Nanobody variants against ribonuclease P protein component 4

The starting design was a nanobody (VHH) modelled with both its CDR loops and part of its framework against the target, ribonuclease P protein component 4 from Halobacteria.

Target sequence: MSVAAERIERLHELARAAASDSDDERAREYVRLARRVAERNRLRLPRTFRRFTCDRCDRYLRPGTNARVRLQDGHVVITCDCGSHARYPYDNGAGDTEDEGSADENESETADRSRS

Starting nanobody: QVQLVESGGGMVQPGGSLRLSCAASGFTFSKYFMHWVRRAPGKGPEWVSTIFYDGNPQYYADSVKGRFTISRDNAKNTLYLQMNSLKPEDTALYYCAKHGLSMDDPPGGFDYWGQGTQVTVSS

Predicted starting complex, target first:
């Protein structure tokens, strides 16, 4: 893992901690700094970090507090208090008992292991 | 293969308490945040709560905030939901769900969930 990637991971931890303390402005500052580190180093933020940050207002999302979560049509829909939406697919309750992660990839990008 | 097995459901009177458990296997439990989801009769799924990798932070739907507590034991690969002050509207089939994202997840993640455990709150 590069030094920049380690820094981004630490900024994610700091943003979560600040948000847990209800310090949303501090959490936003960590999000913005992580984006700058990623840009300078030609990295992308990890998906887990991006999915808990608002693309519009840079808020670190706290589901149930500053963001709402709904389950609709096989998607998790996260709505920030600023009105921005993000949608993420999920498997609609039919447990996978043998292979992990194959059904999701049928029309997406991935071959054998596209499910996750 | 991911397996999630819920237990601890049952019948309880309004105001009562239940503790649900979810035994997880087939994945590195500590790398995933976990959810509780419920389905009331005749309704679609409803998100209840989320807990992050090391147990912090924890998030709750407004309908359960202050009454339910999510927790996890990563050494036992087990997720819990303590449900207090139960109401008839909490009657539902409760599922634990694995988020399709981890710190290292590939694109295209999605949730898995188990068969569910029934919670019935009535006189």
């Amino acid at each position: 893992m590069s030094v920049a990637a380690e820094r981004i991971e630490r900024l994610h931890e700091l943003a979560r901690a600040a948000a847990s303390d209800s310090d949303d402005e501090r959490a936003r500052e960590y999000v913005r700094l992580a984006r700058r580190v990623a840009e300078r180093n030609r990295l992308r933020l990890p998906r887990t970090f991006r999915r808990f940050t608002c693309d519009r207002c840079d808020r670190y999302l706290r589901p149930g507090t500053n963001a709402r979560v709904r389950l609709q049509d096989g998607h998790v829909v996260i709505t920030c208090d600023c009105g921005s939406h993000a949608r993420y697919p999920y498997d609609n309750g039919a447990g996978d008992t043998e292979d992990e992660g194959s059904a999701d990839e049928n029309e997406s990008e991935t071959a054998d292991r596209s499910r996750s | 293969q991911v397996q999630l097995v819920e237990s601890g459901g049952g019948m309880v009177q309004p105001g009562g308490s239940l503790r649900l458990s979810c035994a997880a296997s087939g994945f590195t439990f500590s790398k995933y945040f976990m959810h509780w989801v419920r389905r009331a009769p005749g309704k679609g799924p409803e998100w209840v709560s989320t807990i992050f990798y090391d147990g912090n932070p924890q998030y709750y739907a407004d309908s359960v905030k202050g009454r339910f507590t999510i927790s996890r034991d990563n050494a036992k690969n087990t997720l819990y939901l303590q449900m207090n002050s139960l109401k008839p509207e909490d009657t539902a089939l409760y599922y634990c769900a694995k988020h399709g994202l981890s710190m290292d997840d590939p694109p295209g993640g999605f949730d898995y969930w188990g068969q569910g455990t029934q919670v019935t709150v009535s006189s």

All structures and effects on binding were computed, and none was measured. Residues are numbered sequentially along each chain, not by an antibody scheme.

The binder's framework lay against a largely nonpolar stretch of the target: Val37 and Pro45 met target Leu71, Trp47 met target Pro63 and Val69, and Trp113 met target Tyr90 and Asn92. In the loops, binder Phe33 and Phe52 both rested on the target's own Phe52, while binder Tyr59 covered target Arg62 and Pro63. CDR3 placed Leu101 and Pro107 along a target helix bearing Arg47, Thr48 and Arg51. Each mutant was made from, and compared with, the working design, meaning the best design up to that point.

1. Tyr59→Glu in CDR2 scored below the starting design and was dropped. The tyrosine had lain against target Arg62 and Pro63, and the mutant could not be placed reliably. Glutamate might in principle pair with the arginine, but the result suggested that a broad ring suited this spot better than a negative charge.

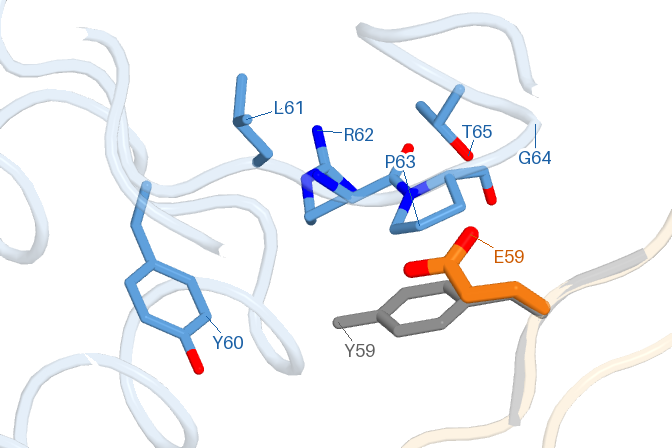
Tyr59→Glu laid onto the earlier pose beside target Arg62 and Pro63, with the old side chain in gray, the new one in orange and target residues in blue. In every panel, a dashed line is a polar contact in that particular model; the text counts only contacts that most of the models share.

2. Tyr53→Ile, also in CDR2, gave a poorer predicted binder and was not kept. The tyrosine had only grazed target Arg16 and Thr48, and the mutant had no dependable pose, so the contacts did not explain the loss.

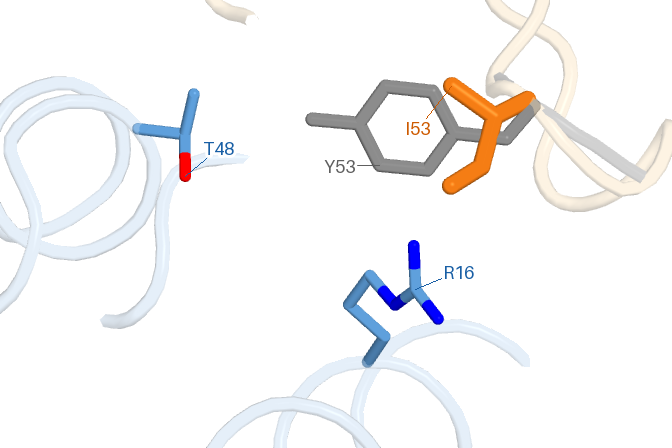
Tyr53→Ile laid onto the earlier pose, with target Arg16 and Thr48.

3. With Phe110→Tyr in CDR3, predicted affinity decreased, and the phenylalanine stayed. It had been in marginal contact with target Tyr90 and Asp91. The added hydroxyl may have been hard to bury without a hydrogen-bond partner, although the mutant's placement was too uncertain to show this.

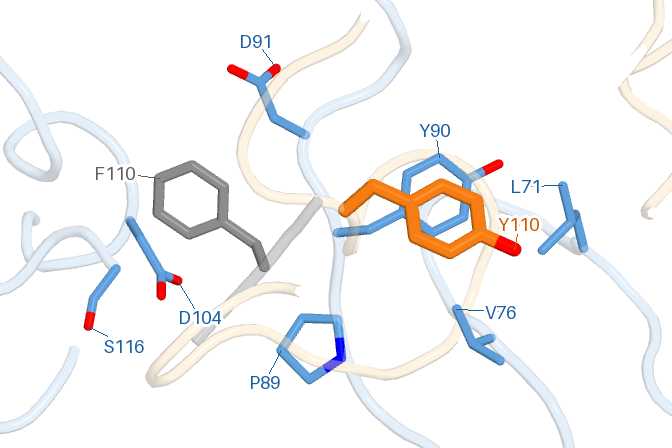
Phe110→Tyr laid onto the earlier pose, near target Leu71, Val76, Tyr90 and Asp91.

4. Phe33→Leu in CDR1, together with Asp105→Ser in CDR3, outperformed the starting design in silico, and this mutant became the working design. The pose shifted, with leucine resting on target Phe52 as the phenylalanine had. Asp105 had made no stable contact, whereas the serine brushed target Arg51. The smaller side chain at 33 may have let the binder settle differently, but neither substitution was tested alone.

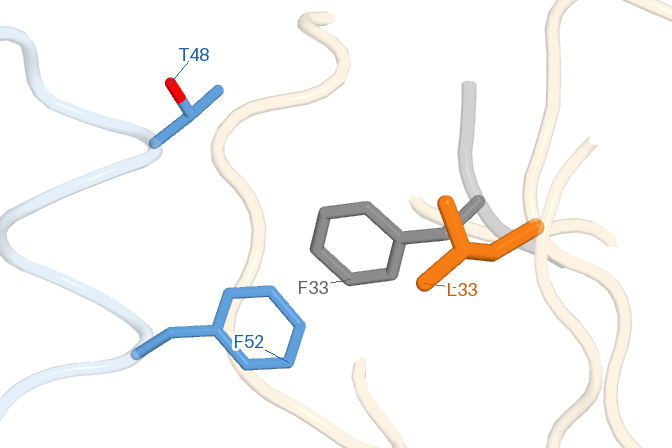
Phe33→Leu, with target Thr48 and Phe52.

5. Pro57→Asp in CDR2 increased predicted affinity and was carried forward. Proline had scarcely reached target Ser20; aspartate hydrogen-bonded to it and formed a salt bridge with target Arg16. As the pose adjusted, binder Asp54 also paired with Arg16, binder Phe52 reached target Thr48, and binder Tyr59 reached target Phe52, while binder Lys65 lost its packing against target Gly64. A short carboxylate appeared well matched to an arginine and a serine lying one helical turn apart.

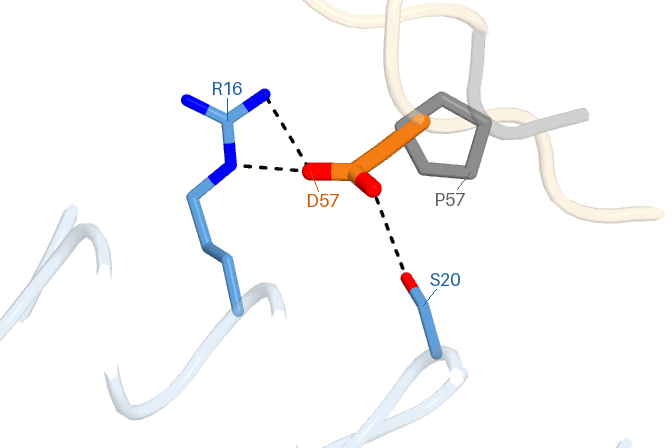
Pro57→Asp, with target Arg16 and Ser20.

6. His99→Asp in CDR3 scored far above the working design and replaced it. Histidine had leaned on target Arg51 and hydrogen-bonded to it, whereas aspartate made a salt bridge. Giving this arginine a fully charged partner was the likely source of the gain. The pose moved as well, bringing binder Asp57 against target Arg16 and binder Leu101 against target Arg47, and taking binder Trp47 off target Leu71.

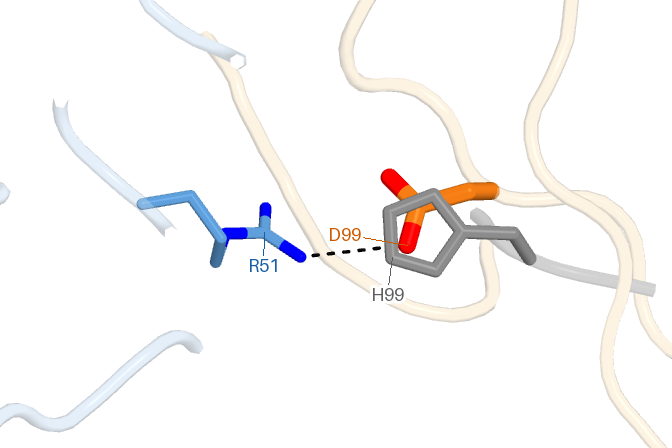
His99→Asp, with target Arg51.

7. The mutant combining Tyr59→Arg and Phe110→Ile was predicted to bind far worse and was discarded. Arg59 still lay against target Arg62 and Pro63, but it lost target Phe52 and brought a positive charge close to that of Arg62. In the working design, Phe110 had nestled among target Leu71, Val76 and Tyr90; isoleucine only skimmed Val76, Tyr90 and Asp91. The shifted pose also broke the links from binder Asp54 to target Arg16 and from binder Asp57 to target Ser20. Charge repulsion and looser packing could both have contributed.

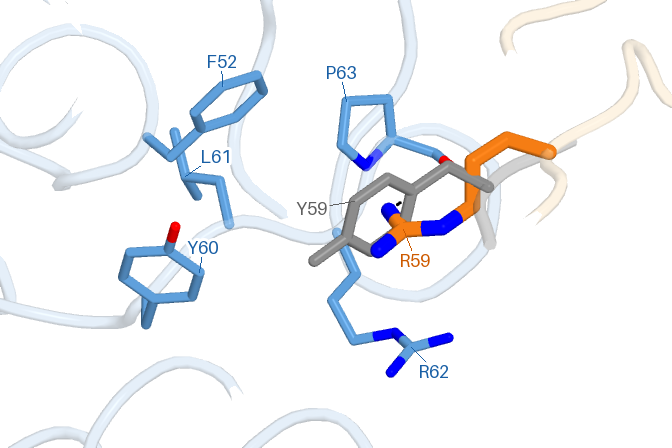
Tyr59→Arg, with target Phe52, Arg62 and Pro63.

8. Tyr59→Asn with Tyr112→Ala underperformed by a wide margin in silico, leaving the working design unchanged. The short asparagine kept target Pro63 but no longer reached target Phe52 or Arg62. Binder Asp57 gained a salt bridge with Arg62 and lost its hydrogen bond to target Ser20, and binder Asp54 parted from target Arg16. Position 112 in CDR3 had no lasting contact before or after, so the contacts pointed toward position 59 without proving it responsible.

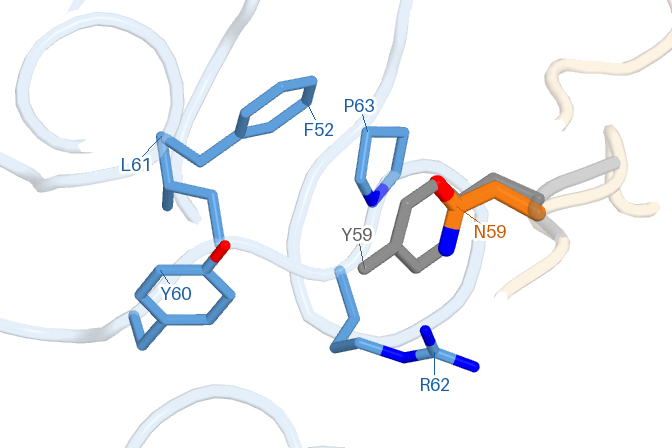
Tyr59→Asn, with target Phe52, Arg62 and Pro63.

9. Asp54→Gln and Leu101→Tyr together caused a large decrease in predicted affinity, and neither was kept. The neutral glutamine gave up the salt bridge with target Arg16. Leucine had fitted against target Arg47, Thr48 and Arg51, but tyrosine, perhaps too bulky for that surface, found no stable contact. In the altered pose, binder Leu33 gained target Thr48 and binder Phe110 lost target Tyr90. The cost could not be divided between the substitutions.

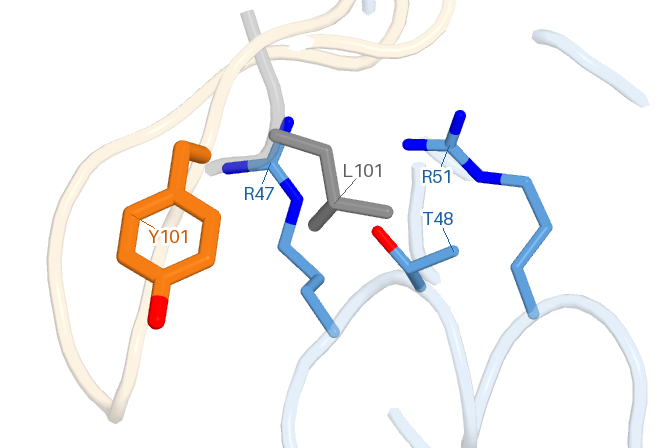
Leu101→Tyr, with target Arg47, Thr48 and Arg51.

10. Binder Phe52→Trp with Leu101→Ile scored about level with the working design, which was retained. Tryptophan kept target Arg16 and Phe52 and extended to His12 and Thr48, while isoleucine met the same residues as leucine. The pose shifted, and binder Asp57 gained a salt bridge with target Arg62, but losses included the bridge from binder Asp54 to target Arg16 and a hydrogen bond from binder Lys65 to target Thr65. Gains and losses may have cancelled.

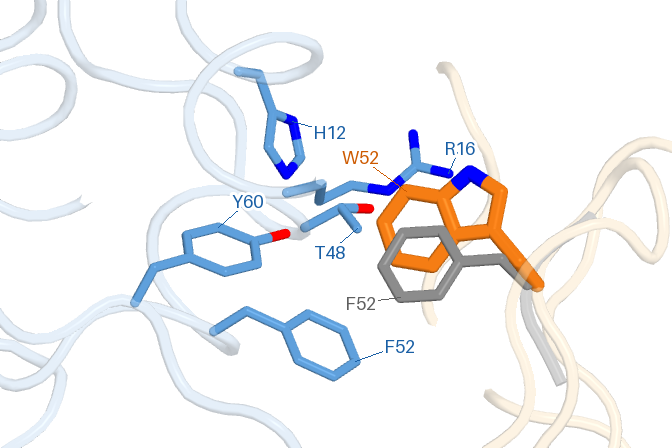
Binder Phe52→Trp, with target His12, Arg16, Thr48 and Phe52.

11. Tyr112→Gln left predicted affinity essentially unchanged and was not adopted. Neither side chain engaged the target consistently, and a new backbone hydrogen bond from binder Gly108 to target Arg51 brought no evident benefit. This tolerance supported the inference that position 59 lay behind the loss in mutant 8, although alanine at 112 was never tested alone.

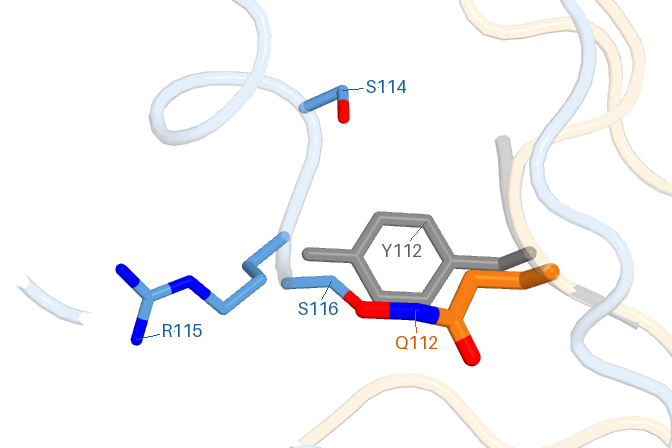
Tyr112→Gln, with target Ser114, Arg115 and Ser116.

12. Leu33→Lys with Pro106→Lys made a far poorer predicted binder and was set aside. Leu33 had rested on target Phe52, and Pro106 in CDR3 had lightly touched target Arg47. No reliable pose emerged, so any explanation was tentative. The lysines added positive charge near an arginine-rich surface, one replacing a nonpolar contact and the other a proline that may have shaped the loop.

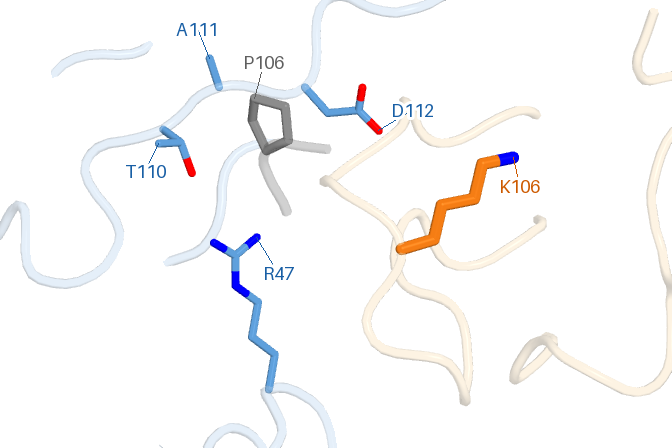
Pro106→Lys laid onto the earlier pose, with target Arg47, Thr110, Ala111 and Asp112.

13. Tyr53→Trp with Pro107→Glu was predicted to bind about as well as the working design and did not displace it. Tryptophan settled against target Thr48, which tyrosine had only grazed. Glutamate lost the proline's faint contact with target Arg47 and formed no salt bridge, suggesting that an acid needed more than a nearby arginine to be useful.

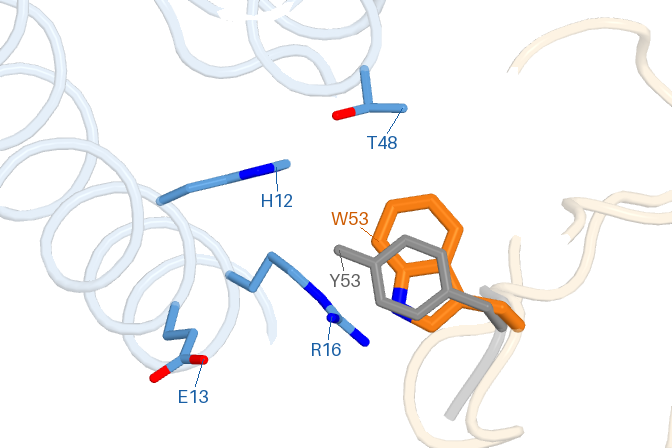
Tyr53→Trp, with target His12, Glu13, Arg16 and Thr48.

14. Tyr59→Val scored below the working design, so the tyrosine stayed. Valine preserved the contacts with target Arg62 and Pro63 but fell short of target Phe52. Binder Asp57 and the backbone of Gln58 gained polar contacts with target Arg62, while binder Asp54, Asp57 and Lys65 lost theirs with target Arg16, Ser20 and Thr65, respectively. Nonpolar character alone seemed insufficient without the reach of the ring.

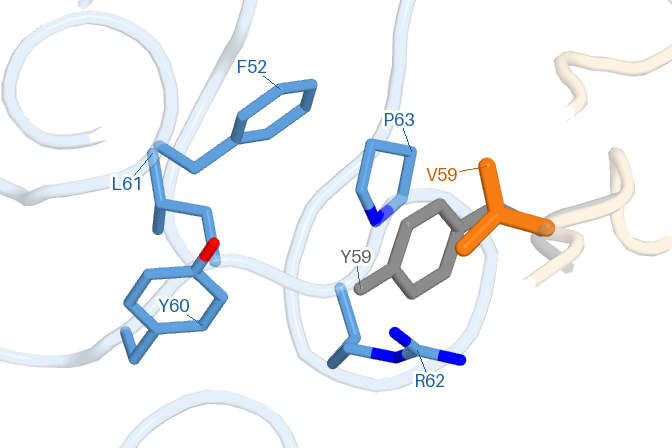
Tyr59→Val, with target Phe52, Arg62 and Pro63.

15. Asp57→Glu decreased predicted affinity and was not carried forward. Glutamate still touched target Arg16 and hydrogen-bonded to target Ser20, but its salt bridge with Arg16 was missing. Elsewhere, binder Lys65 lost target Thr65, while binder Gly108 and Trp113 gained target Arg51 and Gly93, respectively. Since the charge was the same, the extra methylene probably put the carboxylate out of position.

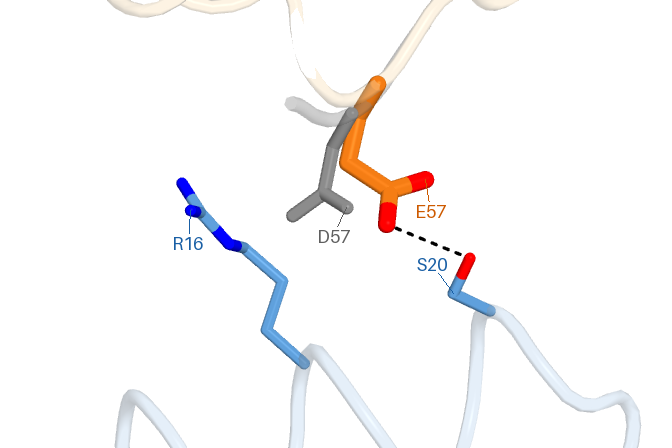
Asp57→Glu, with target Arg16 and Ser20.

16. Leu101→Ile with Gly108→Ile, both in CDR3, was predicted to bind better and became the working design. In a shifted pose, Ile101 kept target Arg47 and Arg51 but left Thr48. Gly108 had made only glancing contact with target Arg51 and Pro89; Ile108 laid its side chain on Pro89 and hydrogen-bonded to Arg51 through its backbone. The added nonpolar contact was a plausible reason for the gain, though no mutant isolated either substitution.

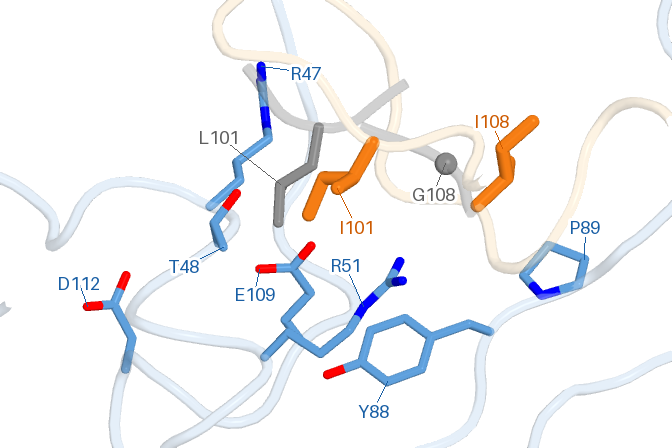
Leu101→Ile and Gly108→Ile, with target Arg47, Thr48, Arg51, Tyr88 and Pro89.

Mutant 16 was the best design overall. It carried Phe33→Leu, Pro57→Asp, His99→Asp, Leu101→Ile, Asp105→Ser and Gly108→Ile, scored far above the starting design, and had a confidently predicted interface.

Final nanobody: QVQLVESGGGMVQPGGSLRLSCAASGFTFSKYLMHWVRRAPGKGPEWVSTIFYDGNDQYYADSVKGRFTISRDNAKNTLYLQMNSLKPEDTALYYCAKDGISMDSPPIGFDYWGQGTQVTVSS

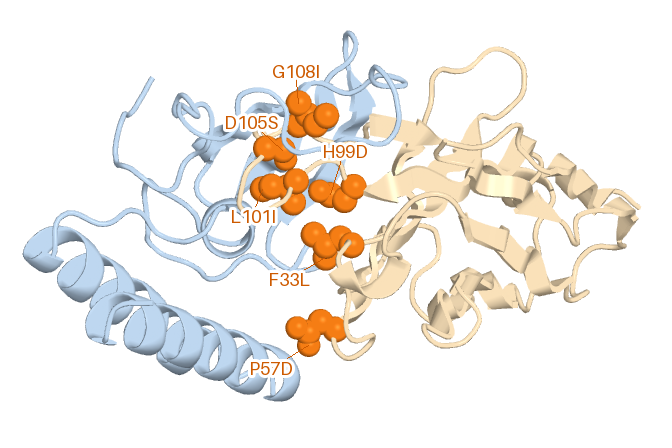
The final complex, with the target in pale blue, the binder in pale orange and side chains that differ from the start as orange spheres.

Against this target, the predictions favored acids placed precisely against arginines: binder Asp99 at target Arg51, and binder Asp57, accompanied by Asp54, at target Arg16. They also favored tyrosine at binder position 59, spanning target Phe52, Arg62 and Pro63; every mutant that replaced it scored lower. The best design had medium-sized aliphatic side chains at 33, 101 and 108, facing target Phe52, the Arg47 to Arg51 helix and Pro89, respectively. Binder position 52 held an aromatic ring against target Arg16, Thr48 and Phe52, and binder Phe110 joined the framework in covering the target patch around Leu71, Val76 and Tyr90. The CDR3 backbone added hydrogen bonds to target Arg47, Arg51, Pro89 and Asp91.

The predictions disfavored a longer acid at binder position 57, isoleucine at 53 and tyrosine at 110. On the less direct evidence of paired substitutions, they also argued against adding positive charge near the target's arginines, removing the acid at 54, shrinking the side chain at 110 or putting a bulky ring at 101.